The target is a plasmid maintenance system killer protein from Actinomycetes. Its site is a patch of strands and flanking loops that mixes aromatic and charged side chains.

Target sequence: MSAAKSGTVPRPLKRGEFRIQFATSQAAKGWEALLGTTRNALVDAWDFLTRTPQESSFRCHQLKGELARVTHHGESHERWQYELPGGARIWFYVSGQTVFLVDVHTHHPNQTK

The starting design was an 87-residue minibinder: MSREELKAALRPLLSDLEFYLGLFQKGPITAKAVFNNVEGMMGFQPLPEELKEEFQRQKKAAVEAKTKEEKERAIKEVEALFRRLIA

Folding the sequences together gives this model.
């Protein structure tokens, strides 16, 4: 969304940082929901994903097995997970200098707990 | 590791386990994939050996089980264990 004359100043990126884009409409919907419910954790995710999206850790790592690959527009990519507090999680892949968000889960599929 | 440190380590593991259990229940992944993805995350924490041994027993049971219901039971045993230790 481009800025209006009275709009918010966009956050710039340094040279070498990663752009973030939505790969799917469901990722966009999940992202907007997290902005409304856990904004600070989502800002932390933004900072991580724009700077070091493939740094493996407890919080962020490549998935395994049937979850390890995602196909988007006919190309196979490594699926990565960034986990937020409360069980929310971002599934993404990296291509060039862009992080593509393929899913943003605002909760786990089983909510009976 | 202290009791509180163990709980803090287990909360995100339980969250992952419940997420992957949901995917297993819906059908897109195998029980082996549930255990493998949780196991990978466990490797970032110095968890007690007894806990890791029970996890592996349930993984073996799930892989060797013949029915989806038996596989699900093994996953739920780990879920219950994590919940008890976090409580």
């Amino acid at each position: 969304m481009s800025a209006a004359k009275s709009g918010t100043v966009p956050r710039p990126l340094k040279r070498g940082e990663f752009r973030i884009q939505f790969a799917t409409s469901q990722a966009a919907k999940g992202w907007e929901a997290l902005l409304g419910t856990t904004r600070n954790a989502l800002v932390d995710a933004w900072d991580f994903l724009t700077r070091t999206p493939q740094e493996s850790s407890f919080r962020c790592h490549q998935l395994k097995g049937e979850l390890a690959r995602v196909t988007h527009h006919g190309e196979s990519h490594e699926r990565w997970q960034y986990e937020l507090p409360g069980g929310a999680r971002i599934w993404f892949y990296v291509s060039g200098q862009t992080v593509f968000l393929v899913d943003v889960h605002t909760h786990h599929p089983n909510q009976t707990k | 590791m202290s009791r509180e440190e163990l709980k803090a380590a287990l909360r995100p593991l339980l969250s992952d386990l419940e997420f992957y259990l949901g995917l297993f229940q819906k059908g897109p992944i195998t029980a082996k994939a549930v255990f493998n993805n949780v196991e990978g995350m466990m490797g970032f924490q110095p968890l007690p050996e007894e806990l890791k041994e029970e996890f592996q027993r349930q993984k073996k049971a799930a892989v060797e089980a013949k029915t989806k219901e038996e596989k699900e039971r093994a996953i739920k045993e780990v879920e219950a264990l994590f919940r008890r230790l976090i409580a």

Each mutant carried one swap in the parent sequence, meaning the best binder so far. All the structures, and every gain, loss or tie, are computational estimates rather than measurements.

## Mutant 1: N37M

Binder Asn37, in helix 2, lay against target Lys64 and hydrogen-bonded to its backbone. With N37M, predicted engagement fell far below that of the parent sequence. No reliable pose emerged, leaving the cause unclear.

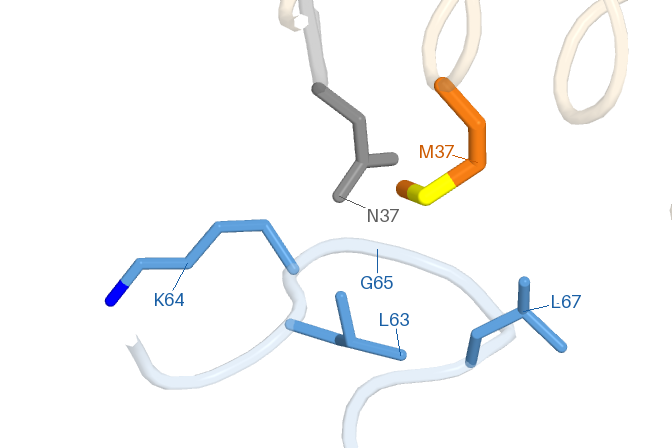
N37M near target Leu63, Lys64, Gly65 and Leu67, with the old side chain gray, the new one orange and target residues blue. These views use one predicted model apiece and draw its polar contacts as dashes; the text follows the consensus of the predictions, so the two can differ.

## Mutant 2: L23P

Binder Leu23, in helix 1, rested on target Trp91. Introduced into the parent sequence, L23P produced a large loss in predicted binding. The binder could not be placed with confidence, perhaps because proline, which lacks a backbone NH, disrupted the helix.

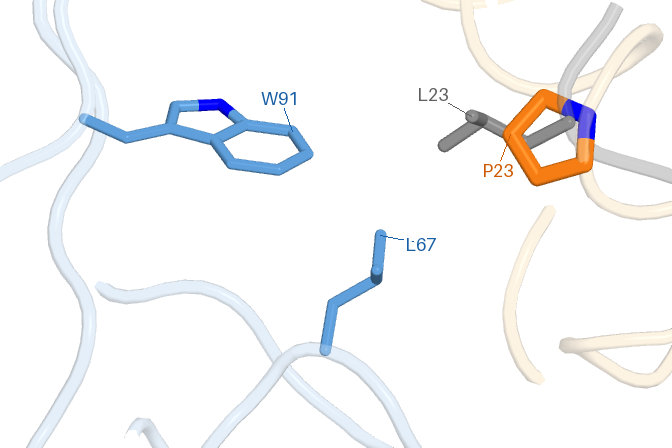
L23P beside target Leu67 and Trp91.

## Mutant 3: N37F

N37F put an aromatic ring where the binder's asparagine met the backbone of target Lys64. Compared with the parent sequence, it gave much looser modelled binding. The pose was uncertain, and a rigid ring may fit poorly against this target loop.

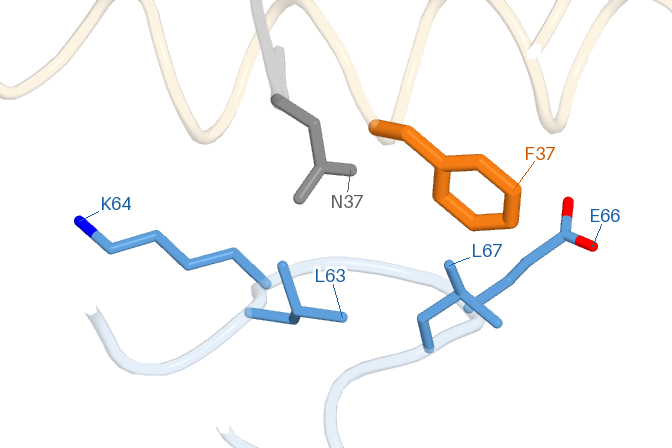
N37F with target Leu63, Lys64, Glu66 and Leu67.

## Mutant 4: N36E

Binder Asn36, in helix 2, only grazed target Lys64. Predicted engagement improved with N36E, and the swap was kept. The glutamate just brushed target Lys64 and Gly65, while binder Thr30 gained a backbone hydrogen bond to target Glu66. A negative charge near the lysine may have helped.

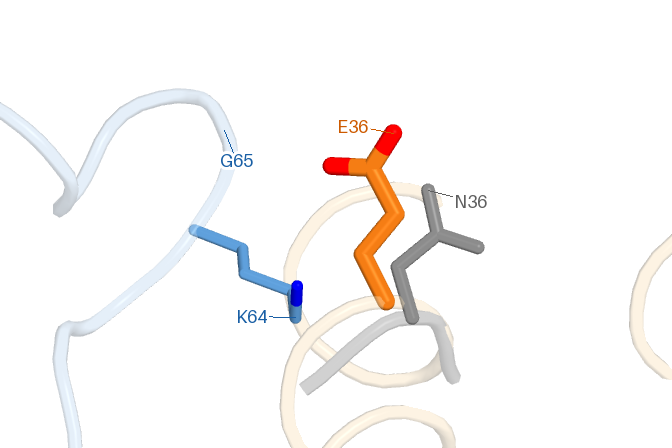
N36E beside target Lys64 and Gly65.

## Mutant 5: D16R

Binder Asp16, in helix 1, formed a salt bridge with target Arg89 but sat near the like-charged target Glu83. D16R brought a steep loss in computed binding. No trustworthy pose remained, plausibly because a long, positive side chain crowded and repelled Arg89.

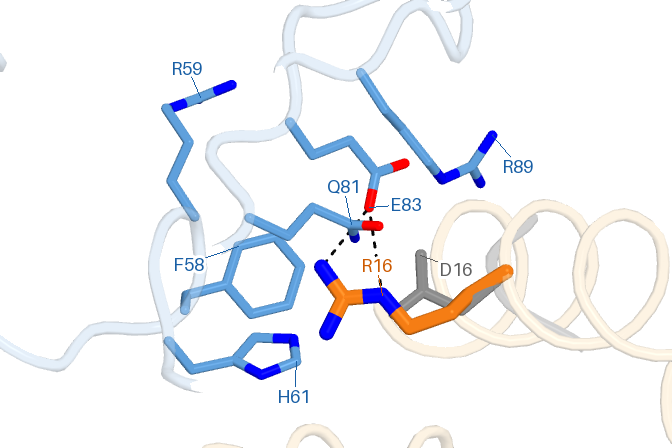
D16R among target His61, Gln81, Glu83 and Arg89.

## Mutant 6: P28E

Pro28, in a binder loop, made glancing contact with target Glu66. P28E gave tighter predicted binding and joined N36E in the parent sequence. The glutamate had no lasting partner on the target, so contacts did not explain the gain.

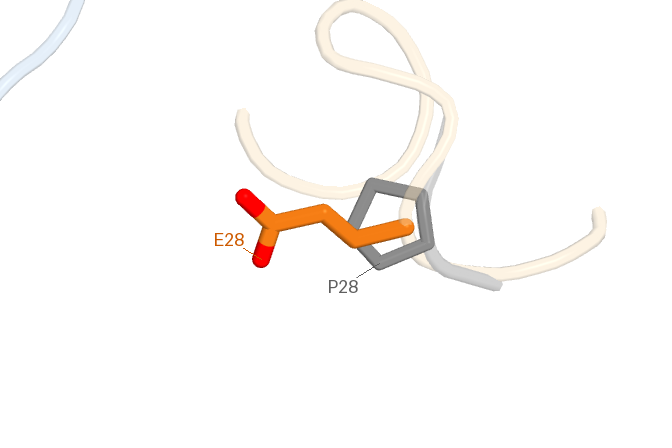
P28E, with no target residue close enough to draw.

## Mutant 7: F19N

Binder Phe19, in helix 1, nestled against target Arg89, Trp91 and His105. Modelled engagement was sharply reduced by F19N. The complex had no dependable arrangement, and a small polar amide probably could not replace the ring's broad surface.

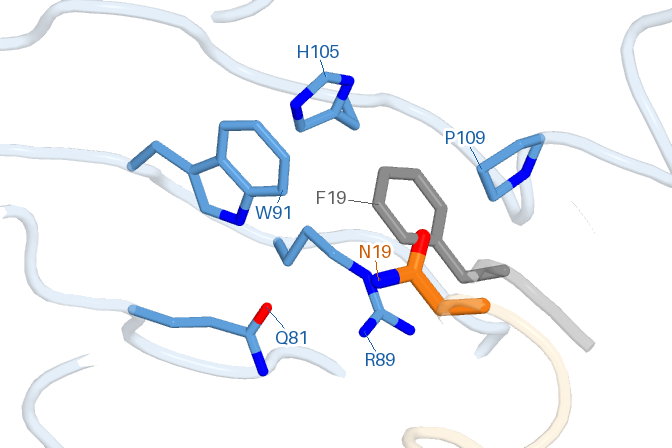
F19N facing target Arg89, Trp91 and His105.

## Mutant 8: D16Q

D16Q removed the binder charge that paired with target Arg89 and lay near target Glu83. In this parent sequence it produced a loss in predicted binding and was set aside. Glutamine hydrogen-bonded to target Gln81 and Arg89, which here apparently did not repay the lost salt bridge.

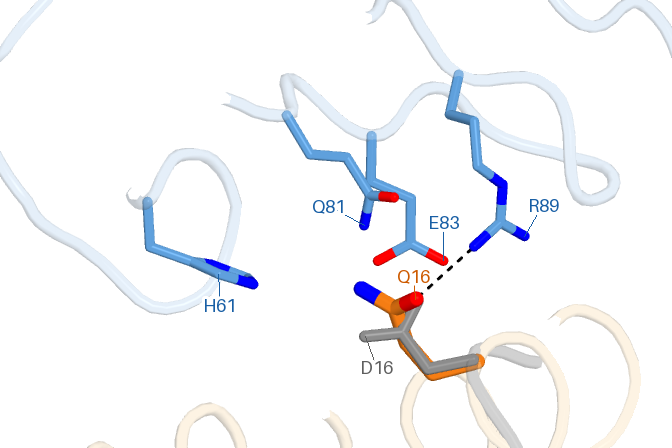
D16Q with target His61, Gln81, Glu83 and Arg89.

## Mutant 9: F19Y

F19Y added a hydroxyl to the binder ring lying against target Arg89, Trp91 and His105. Computed binding was far looser than for the parent sequence. Yet tyrosine kept those contacts, reached target His108 and Pro109, and hydrogen-bonded to His105. The contacts did not account for the drop, though partly burying a hydroxyl can be costly.

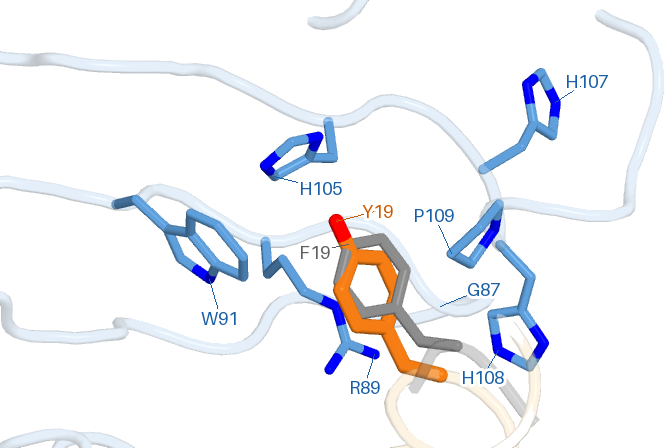
F19Y among target Arg89, Trp91, His105, His108 and Pro109.

## Mutant 10: I29A

Ile29, in a binder loop, leaned on target Leu67. With I29A, predicted engagement was comparable, and the parent sequence stood. Alanine merely skimmed target Glu66, while binder Ser15 gained a backbone hydrogen bond to target Arg89. The isoleucine's contact seemed either minor or compensated.

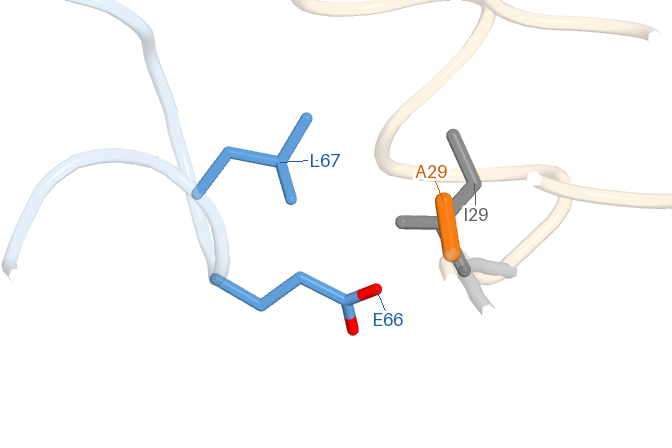
I29A near target Glu66 and Leu67.

## Mutant 11: N37W

N37W replaced the binder asparagine bonded to target Lys64 with the largest side chain. It produced a heavy loss in modelled binding. As with phenylalanine, no convincing pose appeared, suggesting little room for rings here.

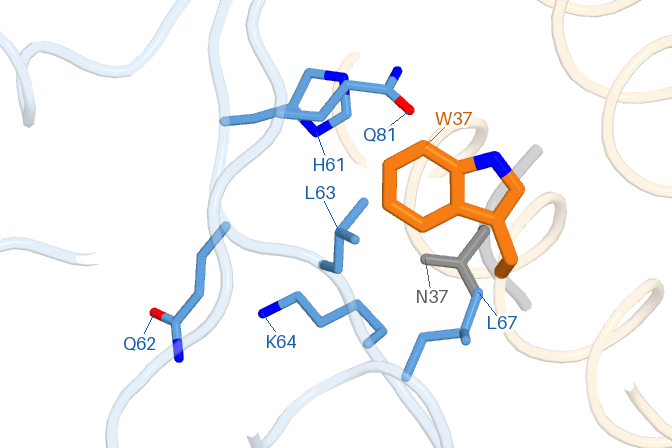
N37W among target His61, Leu63, Lys64 and Leu67.

## Mutant 12: N37I

N37I traded the same binder amide, with its bond to target Lys64, for a branched hydrocarbon. Predicted binding was about equivalent, and the swap was not kept. Isoleucine met target Leu67. Binder Phe19 and Tyr20 gained hydrogen bonds to target His108 and Trp91 respectively, while binder Thr30 lost its packing against target Glu66. The new contacts may have offset the missing ones.

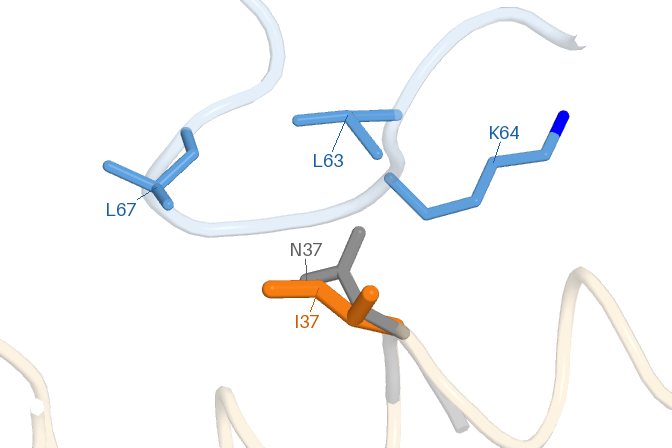
N37I beside target Leu63, Lys64 and Leu67.

## Mutant 13: F44N

Binder Phe44, in helix 2, covered target Ser56, Ser57, Phe58 and His61. Computed engagement was reduced by F44N. Asparagine made no stable contact, the pose shifted, and binder Tyr20 came away from target Leu67. The ring probably helped hold the binder in position.

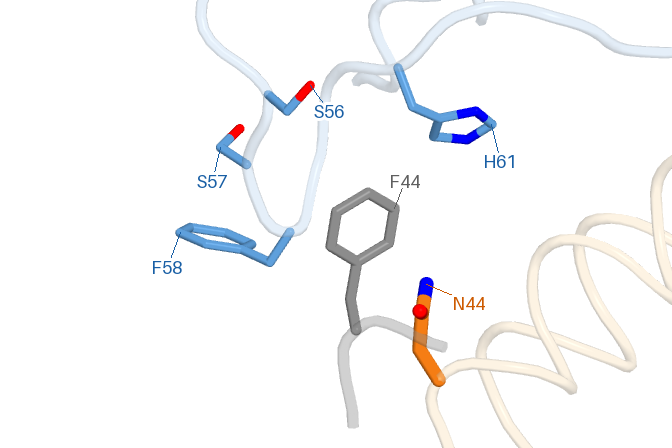
F44N with target Ser56, Ser57, Phe58 and His61.

## Mutant 14: G22E

Binder Gly22, in helix 1, had no consistent contact with the target. G22E produced no net change in predicted binding, so glycine stayed. The glutamate reached target Pro109, a peripheral contact that apparently added little.

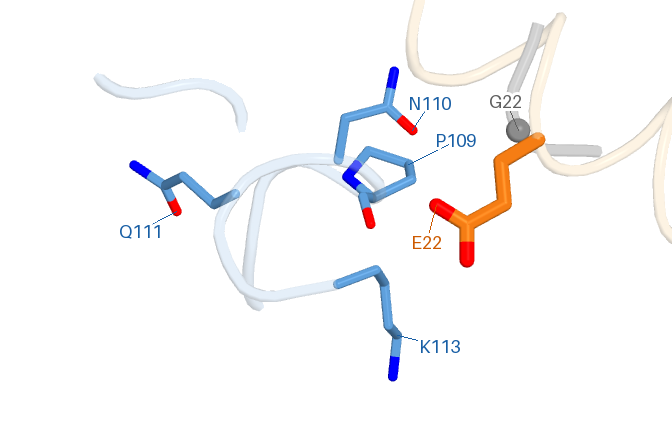
G22E near target Pro109, Asn110, Gln111 and Lys113.

## Mutant 15: N37Q

N37Q lengthened by one carbon the binder side chain bonded to target Lys64. Modelled binding roughly matched the parent sequence, which was retained. Glutamine preserved the bond to the backbone and also touched target Leu67. Binder Glu36 bonded to the backbone of target Glu66, and binder Gln45 settled against target Phe58. Keeping the amide may explain why glutamine was tolerated where the similarly sized methionine was not.

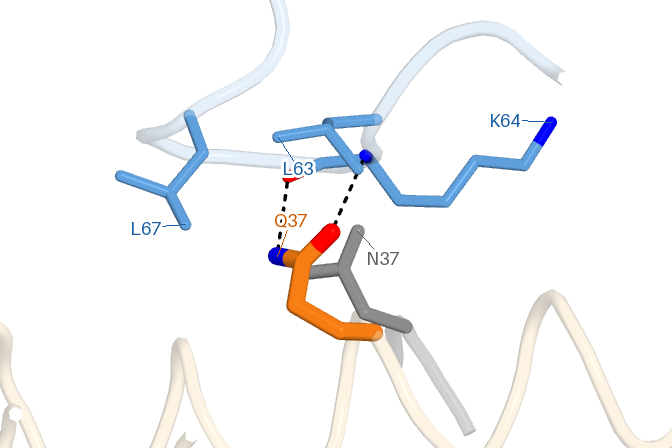
N37Q beside target Leu63, Lys64 and Leu67.

## Mutant 16: Q45F

Gln45, in the binder loop after helix 2, lightly touched target Phe58. Predicted engagement was greatly improved by Q45F, which was carried forward. The new ring lay against Phe58, and binder Met41 reached target His61. Farther off, binder Phe19 met target His108, and binder Ser15 gained a backbone hydrogen bond to target Arg89. The phenylalanine likely extended a hydrophobic cluster around Phe58.

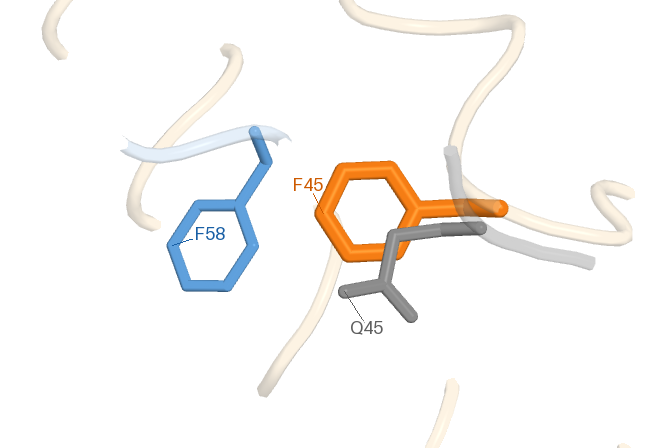
Q45F next to target Phe58.

## Mutant 17: L23Q

L23Q put a polar side chain where the binder's leucine rested on target Trp91. It left computed binding essentially unchanged and was not adopted. Glutamine scarcely reached Trp91, and the contacts just gained by binder Ser15 and Phe19 disappeared. This suggested that proline's earlier penalty came from the backbone more than from lost packing.

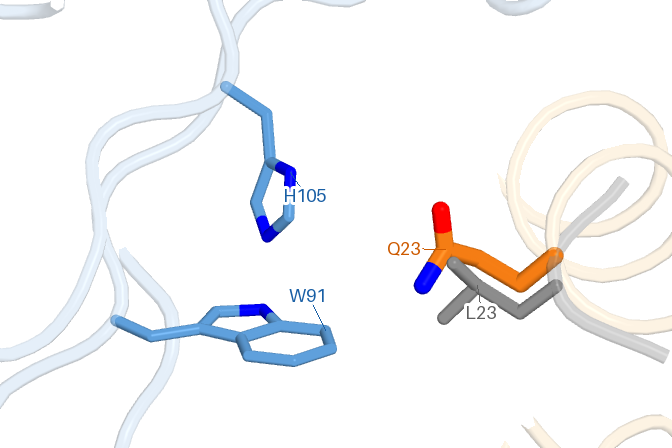
L23Q near target Trp91 and His105.

## Mutant 18: D16Q

In the current parent sequence, binder Asp16 hydrogen-bonded to target Gln81 and paired with target Arg89, still close to target Glu83. D16Q now gave tighter predicted binding and was kept. Glutamine again bonded to Gln81 and Arg89, and binder Tyr20 gained contact with target Trp91. Only Q45F distinguished this mutant from mutant 8. Giving up a salt bridge to relieve repulsion may be a close trade that the rest of the interface can tip.

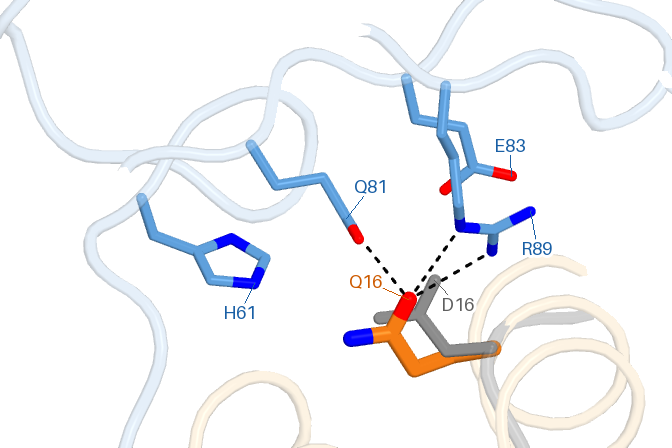
D16Q among target His61, Gln81, Glu83 and Arg89.

## What the target wants

The best design carried D16Q+P28E+N36E+Q45F and ranked far above the start, with a confidently predicted interface.

Final sequence: MSREELKAALRPLLSQLEFYLGLFQKGEITAKAVFENVEGMMGFFPLPEELKEEFQRQKKAAVEAKTKEEKERAIKEVEALFRRLIA

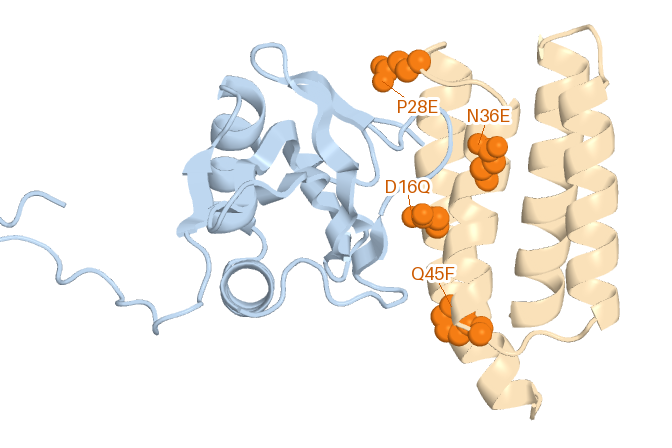
The final complex, with the target pale blue, the binder pale orange and side chains that differ from the start as orange spheres.

The predictions favor two aromatic anchors. In one, binder Phe19 lies against target Arg89, Trp91 and His105, with binder Tyr20 alongside. In the other, binder Phe44 and Phe45 join Pro12 and Met41 around target Phe58. Between them, binder position 16 suits a polar partner for target Arg89: aspartate without Phe45, glutamine with it.

Along the target's Lys64 loop, the predictions favor asparagine, glutamine or isoleucine at binder position 37. They also favor glutamate at binder positions 28 and 36, despite little direct contact. Positions 22, 23 and 29 allow some variation. The binder swaps to avoid are arginine at 16, asparagine or even tyrosine at 19, proline at 23, asparagine at 44, and methionine, phenylalanine or tryptophan at 37.